A binder for this site on an Rrf2 family transcriptional regulator from Methylophaga had to cover a small nonpolar patch while satisfying the polar groups around it. Those included lysines and amides on the target's helices, and a loop of arginines and glycines that offered positive charge and bare backbone.

Target sequence: MQLTTHSDYAMRLLIYLAIHPGDRPATVKDAAERYGISTNHLAKVAQKLVQEKIVLSQRGRGGGLKLAVQPVDINIGKLIRKTENLELLECFGDQCACPIDNVCILYSALRKAQKAFLDVLDGYTLEDVVKNKAKLLQSLNVA

Starting design, a 78-residue minibinder: SDADAAIRQIQRNRGEPKKIREALERFIDRREEAGALSEDAEELYNFLLNLYIEIGFGDEIDEEDFDEILDVLEQLRQ

Co-folded model of the target and the binder:
């Protein structure tokens, strides 16, 4: 099981913004270079996060990206719900066509697994994720 | 040049935000394949990336944003 590239890159960008030194602009190009990922893809992820009001984009030569809210206010479980389709089966959707959906033991088991996955992530904020900031900065070569 | 190609595509497609976004995306891909930029050119490129991020998914690109995109690309032309 793998999260989508969009969710992965969204979390990577938010981590980068949370640890980025406040004295320099945080740019999508720098983030993409440090992670070794596509600048275009990360820019599209940034567009989505700006639309969701999680990230702010500032114009101008000194402009860049920054978090629109504090890291403690960014819940990882909520973020994943926004960035992933968590319908593990067709039956998780609003329009289930499965003839056994009311009695399906597999549906119940997967619903429980999904809840457990999200319950764990609901216990984390971006602040929790970046509390090892010094190690993150070292790994990304951010001075 | 890549900036020349992007400028022509964007000028031809005034009022067509999807095609303008696609032209910018092609320029970004080619720029990332090219070598390092001077410090001044890198600031301009980051400004272009922020403009691209800000125009986002909208159905329109307003006249001010359109003019800024072209102005930055003109400055990046080499």
């Amino acid at each position: 099981m793998q999260l989508t590239t969009h969710s992965d890159y969204a979390m990577r960008l938010l981590i980068y913004l949370a640890i980025h030194p406040g004295d320099r602009p945080a740019t999508v190009k720098d983030a993409a270079e440090r992670y070794g990922i596509s600048t275009n893809h990360l820019a599209k992820v940034a567009q989505k996060l700006v639309q969701e009001k999680i990230v702010l984009s500032q114009r101008g030569r000194g402009g860049g990206l920054k978090l629109a809210v504090q890291p403690v206010d960014i819940n990882i479980g909520k973020l994943i719900r926004k960035t992933e389709n968590l319908e593990l089966l067709e039956c998780f959707g609003d329009q289930c066509a499965c003839p056994i959906d009311n009695v399906c033991i597999l549906y119940s088991a997967l619903r429980k697994a999904q809840k457990a996955f999200l319950d764990v992530l609901d216990g984390y904020t971006l602040e929790d994720v970046v509390k090892n900031k010094a190690k993150l900065l070292q790994s990304l070569n951010v001075a | 040049s890549d900036a020349d190609a992007a400028i022509r595509q964007i000028q031809r497609n005034r009022g067509e935000p999807k095609k303008i976004r696609e032209a910018l995306e092609r320029f970004i891909d080619r720029r990332e394949e090219a070598g390092a930029l001077s410090e001044d050119a890198e600031e301009l490129y980051n400004f272009l990336l922020n403009l691209y991020i800000e125009i986002g998914f909208g159905d329109e690109i307003d006249e001010e944003d359109f003019d800024e995109i072209l102005d930055v690309l003109e400055q990046l032309r080499q």

At the start, the binder's helix 2 lay against target Thr39, Asn40 and Lys44. Helix 3 crossed the nonpolar patch and the arginine loop, and helix 4 reached target Arg59. All structures and outcomes here were computed rather than measured, with each change in binding reflecting how a variant's predicted interface was rated. Each step was made on the running best and compared with it.

## Step 1: D40Y

Binder Asp40, on helix 3, only grazed target Arg61 before its replacement with tyrosine. Predicted binding was essentially unchanged, and the starting design stayed the running best. The ring made little contact with Arg61 either, which suggested that the position contributed little in this pose.

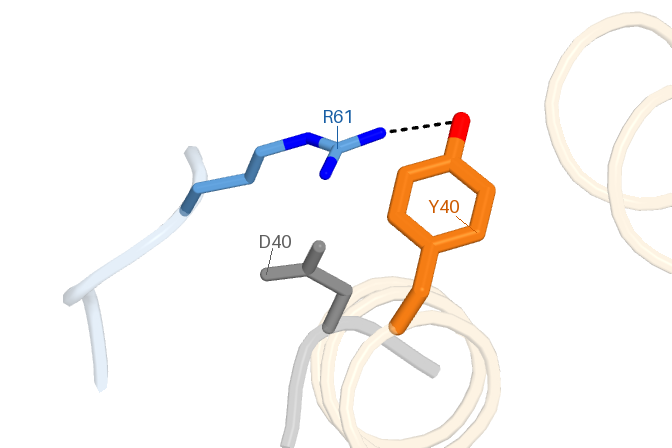
D40Y beside target Arg61, with the old side chain in gray, the new one in orange and the target in blue. Dashes in these pictures mark polar contacts in a single prediction; the text goes by what most predictions agree on, which may be fewer bonds.

## Step 2: E25D and L49M

Binder Glu25, on helix 2, had a backbone hydrogen bond with target Asn40 and a salt bridge with Lys44. Binder Leu49, on helix 3, rested against target Lys29 and Thr39. With both replaced, predicted affinity was lower, and the pair was dropped. The variant could not be placed reliably, so either the shorter acid or the more flexible methionine might have been responsible.

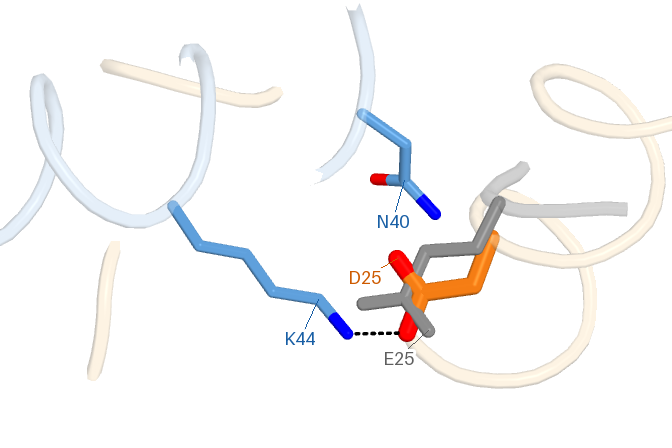
E25D with target Asn40 and Lys44.

## Step 3: E54K

On helix 3, binder Glu54 touched target Ser57 and held Arg59 through a salt bridge and a hydrogen bond to its backbone. Reversing the charge was predicted to weaken binding, so glutamate stayed. No dependable pose emerged, but a lysine facing an arginine would plausibly turn attraction into repulsion.

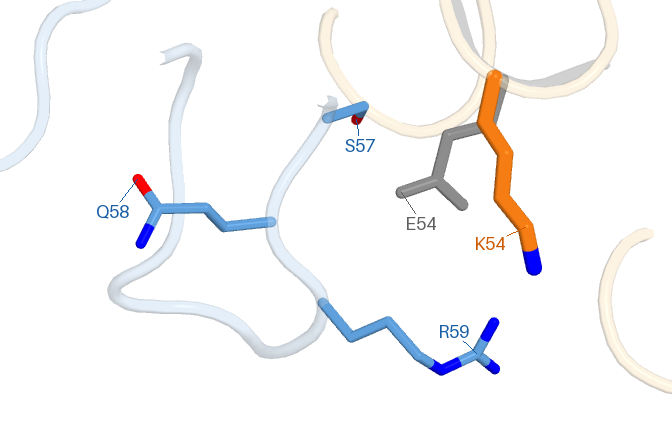
E54K with target Ser57, Gln58 and Arg59.

## Step 4: I53K

Binder Ile53, on helix 3, sat among target Val28, Ala43, Ala46, Gln47 and Leu65. The lysine variant was a far poorer predicted binder and was discarded. Its position on the target was uncertain. The likely cost was burying a charge in a mostly nonpolar pocket, with no acid to compensate for the loss of water.

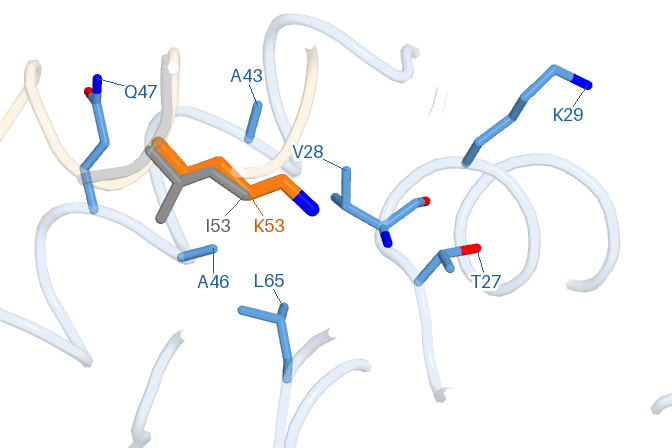
I53K laid onto the earlier pose, among target residues including Val28, Ala43, Ala46 and Leu65.

## Step 5: F47W

Binder Phe47, on helix 3, lay against Arg59 and Gly60 of the target loop. With tryptophan there, predicted affinity increased greatly, and the variant became the running best.

The larger ring kept those contacts and extended to target Arg61, which also gained a salt bridge with binder Asp40. An indole offers a broad, flat face to arginine side chains and glycine backbone, so fuller coverage of the loop probably explained the gain. It came despite binder Leu49 leaving target Lys29 and binder Glu54 losing its hydrogen bond to the loop's backbone.

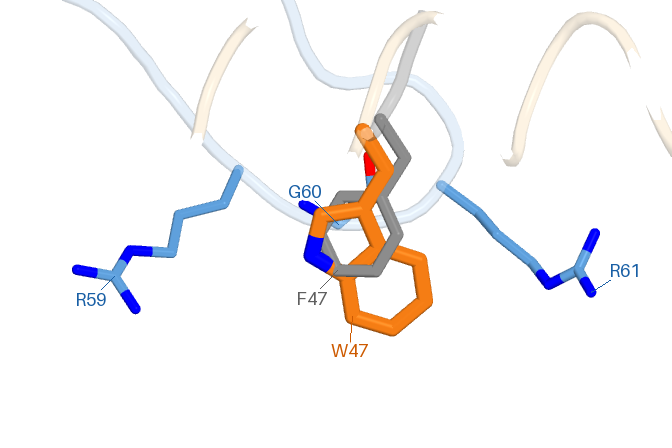
F47W with target Arg59, Gly60 and Arg61.

## Step 6: D40S and N46Q

In the running best, binder Asp40 paired with target Arg61, while binder Asn46, further along helix 3, touched target Thr27. Replacing both reduced predicted binding, and neither change was kept. Ser40 barely reached the arginine, and the longer Gln46 touched target Lys29 as well as Thr27. The missing salt bridge was a plausible cause, though its effect could not be separated from that of the glutamine.

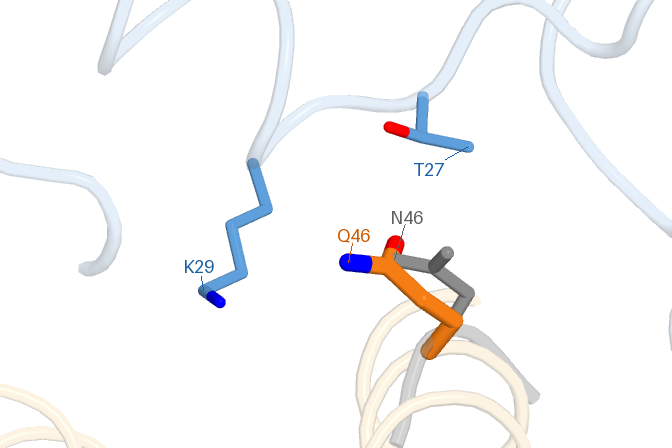
N46Q with target Thr27 and Lys29.

## Step 7: E54Y

Binder Glu54 still lay against target Ser57 and formed a salt bridge with Arg59. Predicted affinity was much lower with tyrosine, which was rejected. The ring touched the same residues but could not form the ion pair, and hydrogen bonds shifted along binder helix 2. Together with E54K, this pointed to a need for negative charge, with bulk perhaps adding to the penalty.

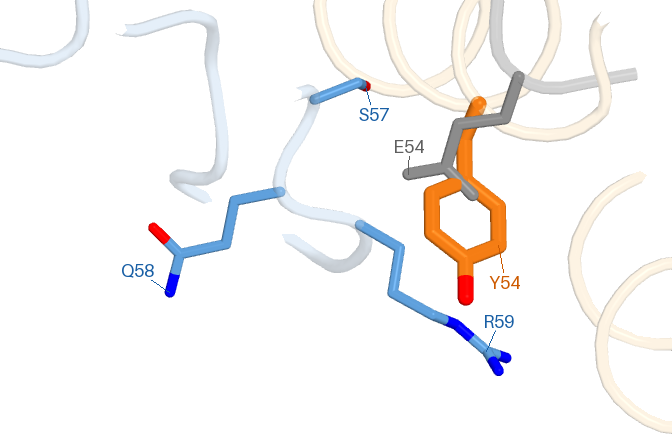
E54Y with target Ser57, Gln58 and Arg59.

## Step 8: E32Y and Y52L

Binder Glu32, on helix 2, hydrogen-bonded to target Thr39 but sat near the like charge of Glu33. Binder Tyr52, on helix 3, covered target Ala43 and Gln47, with a backbone hydrogen bond to the latter. The replacements were predicted to weaken binding severely and were set aside. The modelled complex was too uncertain to interpret. Losing the glutamate's hydrogen bond, the ring's coverage or both could have mattered.

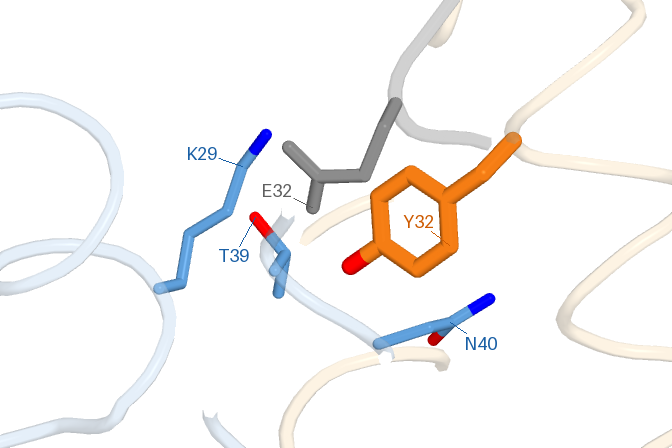
E32Y with target Lys29, Thr39 and Asn40.

## Step 9: E43D and Y52F

Binder Glu43, on helix 3, formed a salt bridge with target Arg61, and binder Tyr52 lay over target Ala43 and Gln47. Predicted affinity stayed about level after both replacements, so the running best stood. Asp43 kept the salt bridge, rested against the arginine and hydrogen-bonded to the backbone of target Gly62. Phe52 kept the tyrosine's contacts and added target Lys44, suggesting that the hydroxyl was dispensable. The added contacts brought no evident net benefit.

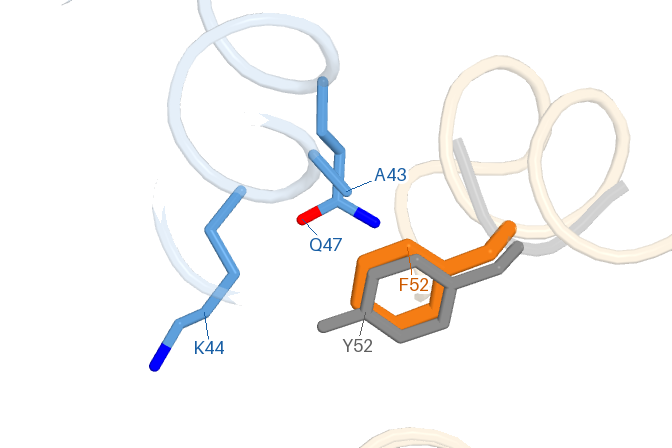
Y52F with target Ala43, Lys44 and Gln47.

## Step 10: E68R

From helix 4, binder Glu68 made a salt bridge with target Arg59. Arginine in its place gave a poorer predicted binder and was not kept. Arg68 found no lasting partner, binder Trp47 lost contact with target Arg59, and binder Asp40 lost its pairing with target Arg61. The acid may have helped hold the loop in position against the tryptophan.

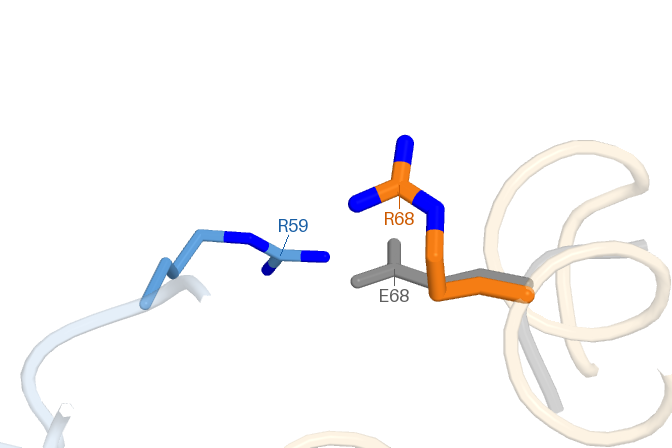
E68R with target Arg59.

## Step 11: Y45D

Binder Tyr45, on helix 3, leaned against target Lys29. Predicted affinity decreased sharply with aspartate, and tyrosine was retained. Despite its complementary charge, Asp45 made no consistent target contact, and binder helix 2 lost part of its hold on target Asn40. The short acid probably could not replace a ring lying along the lysine's hydrocarbon chain.

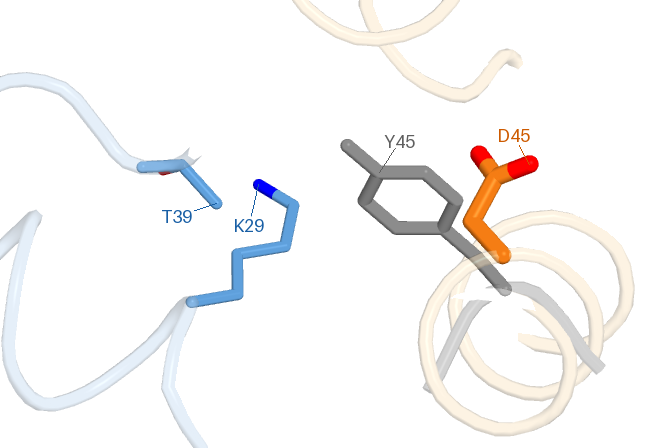
Y45D with target Lys29 and Thr39.

## Step 12: Y45F

This replacement removed only the hydroxyl from binder Tyr45, beside target Lys29. Predicted binding was about the same, leaving the running best in place. Phe45 still rested on the lysine. Read with the previous step, this suggested that the ring was the useful part of the residue.

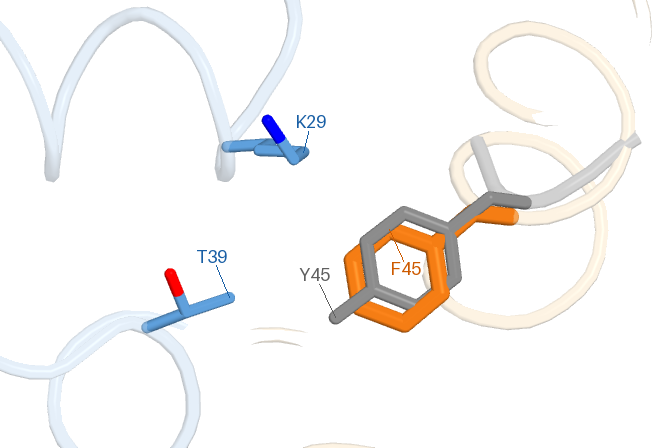
Y45F with target Lys29 and Thr39.

## Step 13: L51Q and E68D

Both binder residues met target Arg59, Leu51 by packing from helix 3 and Glu68 through its salt bridge. The double variant had much lower predicted affinity and was dropped. Gln51 only brushed the arginine, and Asp68 had no stable contact with the target. The shorter acid may have lacked reach while the amide gave up nonpolar packing, but their shares of the loss were unknown.

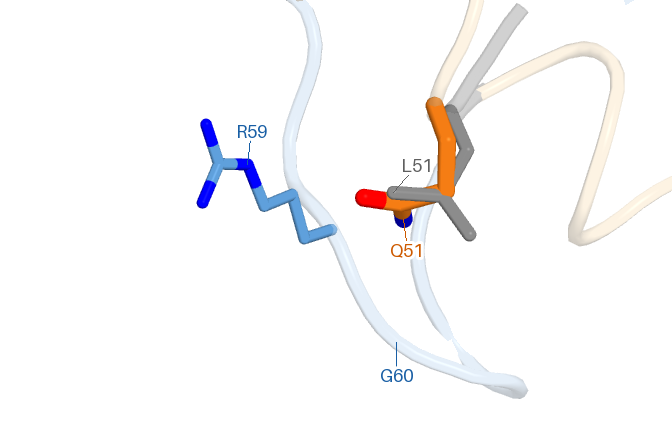
L51Q with target Arg59 and Gly60.

## Step 14: I28L and N46Q

Binder Ile28, on helix 2, packed against target Asn40, and binder Asn46 against target Thr27. Predicted binding was greatly reduced, and both original residues stayed. Leu28 had a backbone hydrogen bond with Asn40 in place of the packing, while Gln46 scarcely met target Thr27 and Lys29. N46Q had now appeared in two unfavorable pairs, which cast suspicion on the longer amide without isolating it.

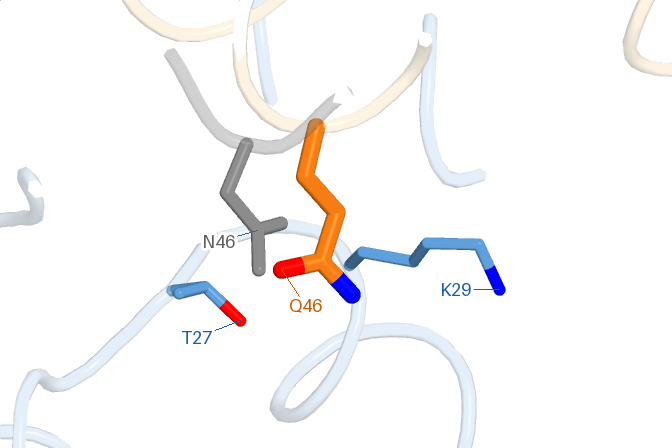
N46Q beside target Thr27 and Lys29.

## Step 15: I28N and E54S

Small polar residues replaced binder Ile28, which touched target Asn40, and binder Glu54, which met target Ser57 and Arg59. Predicted affinity decreased, so the pair was not carried forward. Both new side chains made only faint contact, and binder Trp47 came away from target Arg59. This again fitted a need for the acid at position 54, although I28N may have contributed.

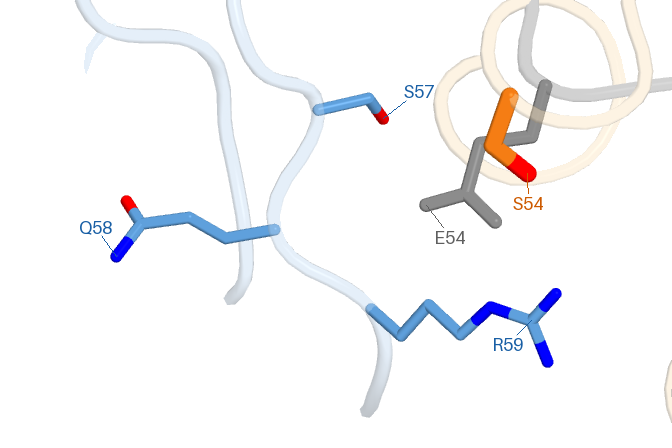
E54S with target Ser57, Gln58 and Arg59.

## Step 16: E25P

Proline replaced binder Glu25, which contacted target Asn40 and paired with Lys44. There was no appreciable change in predicted affinity, and the running best was retained. Pro25 kept only the backbone hydrogen bond with Asn40. The salt bridge therefore seemed dispensable, and its loss was unlikely to explain step 2. Proline often disrupts helices, so this tolerance might not extend to other positions.

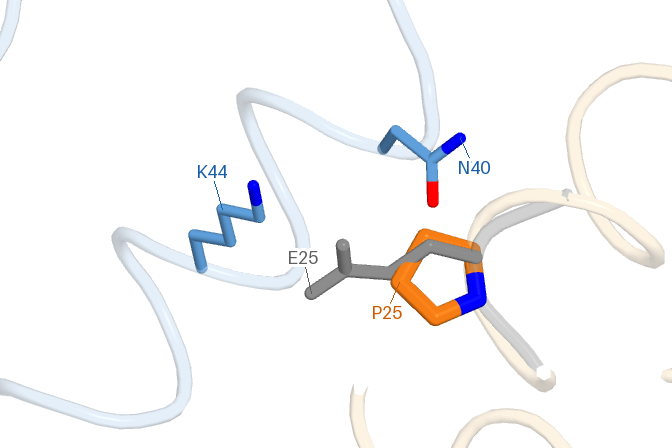
E25P with target Asn40 and Lys44.

## Step 17: E42D and W47F

On helix 3, binder Glu42 touched target Lys29, and binder Trp47 spanned target Arg59, Gly60 and Arg61. Shortening the acid and restoring phenylalanine produced a far poorer predicted binder, which was discarded. Asp42 gained a salt bridge with the lysine, but Phe47 had no persistent target contact. Given step 5, losing the indole was the likelier cause.

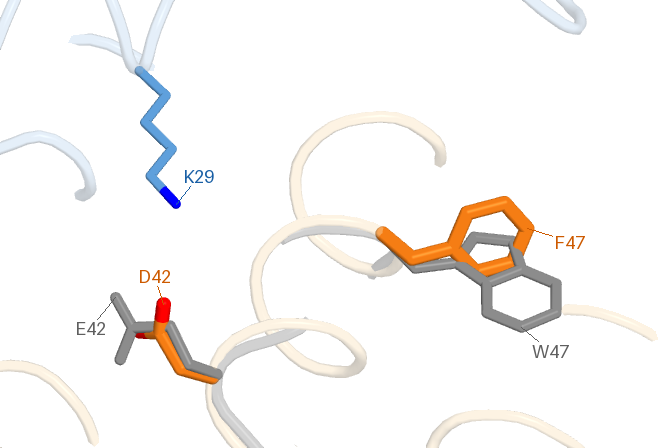
W47F and E42D with target Lys29, the old binder laid onto the new pose.

## Step 18: R21Q and E43D

Binder Arg21, on helix 2, had no regular partner on the target, while binder Glu43 paired with target Arg61. Predicted binding was improved, and both replacements entered the running best.

Gln21 hydrogen-bonded to target Gln47. Asp43 kept the salt bridge, packed against target Arg61 and bonded to the backbone of Gly62. Those same Asp43 contacts had brought no net gain in step 9, hinting that R21Q or the combination mattered, but neither replacement was tried alone.

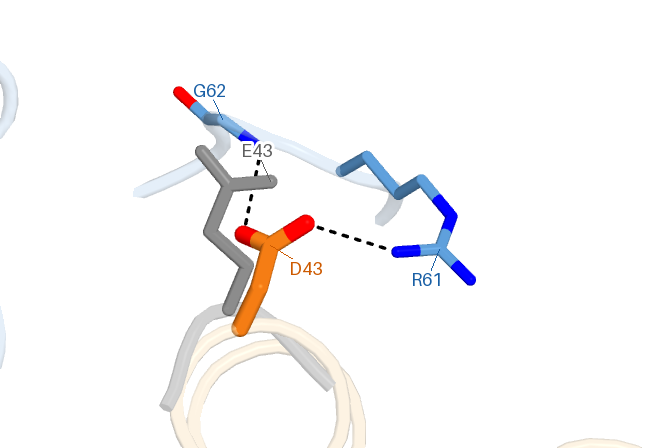
E43D with target Arg61 and Gly62.

## The final design and what the predictions favored

The best design overall carried R21Q, E43D and F47W, and its predicted affinity was much higher than that of the start.

Final sequence: SDADAAIRQIQRNRGEPKKIQEALERFIDRREEAGALSEDAEDLYNWLLNLYIEIGFGDEIDEEDFDEILDVLEQLRQ

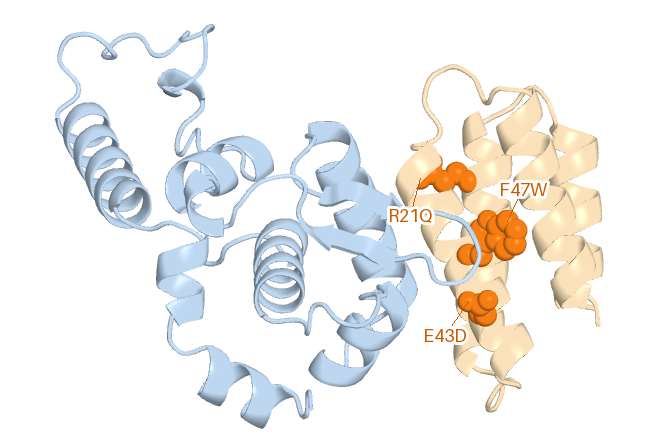
The final complex, with the target in pale blue, the binder in pale orange and the side chains that differ from the start as orange spheres.

The predictions favored a broad aromatic face against the target's arginine loop, with acids around it. Tryptophan at binder position 47 gave the only gain traceable to a single replacement. Target Arg59 was best served by binder Glu54 and Glu68, with Asp65 and the nonpolar Leu51 alongside, while acids at binder positions 40 and 43 met target Arg61.

Away from the loop, the predictions favored a nonpolar side chain such as isoleucine at binder position 53 and an aromatic ring at 45, against target Lys29. Evidence from paired replacements, and thus less certain, supported a ring at binder position 52, asparagine at 46 and glutamine at 21, along with keeping Ile28, Glu32 and Leu49. The binder's tyrosine hydroxyls at 45 and 52 and its salt bridge from 25 appeared optional.

The changes to avoid, by these predictions, were putting a charge in the nonpolar pocket, removing or reversing the acids facing target Arg59, exchanging the ring at binder position 45 for a short acid, and shrinking the tryptophan.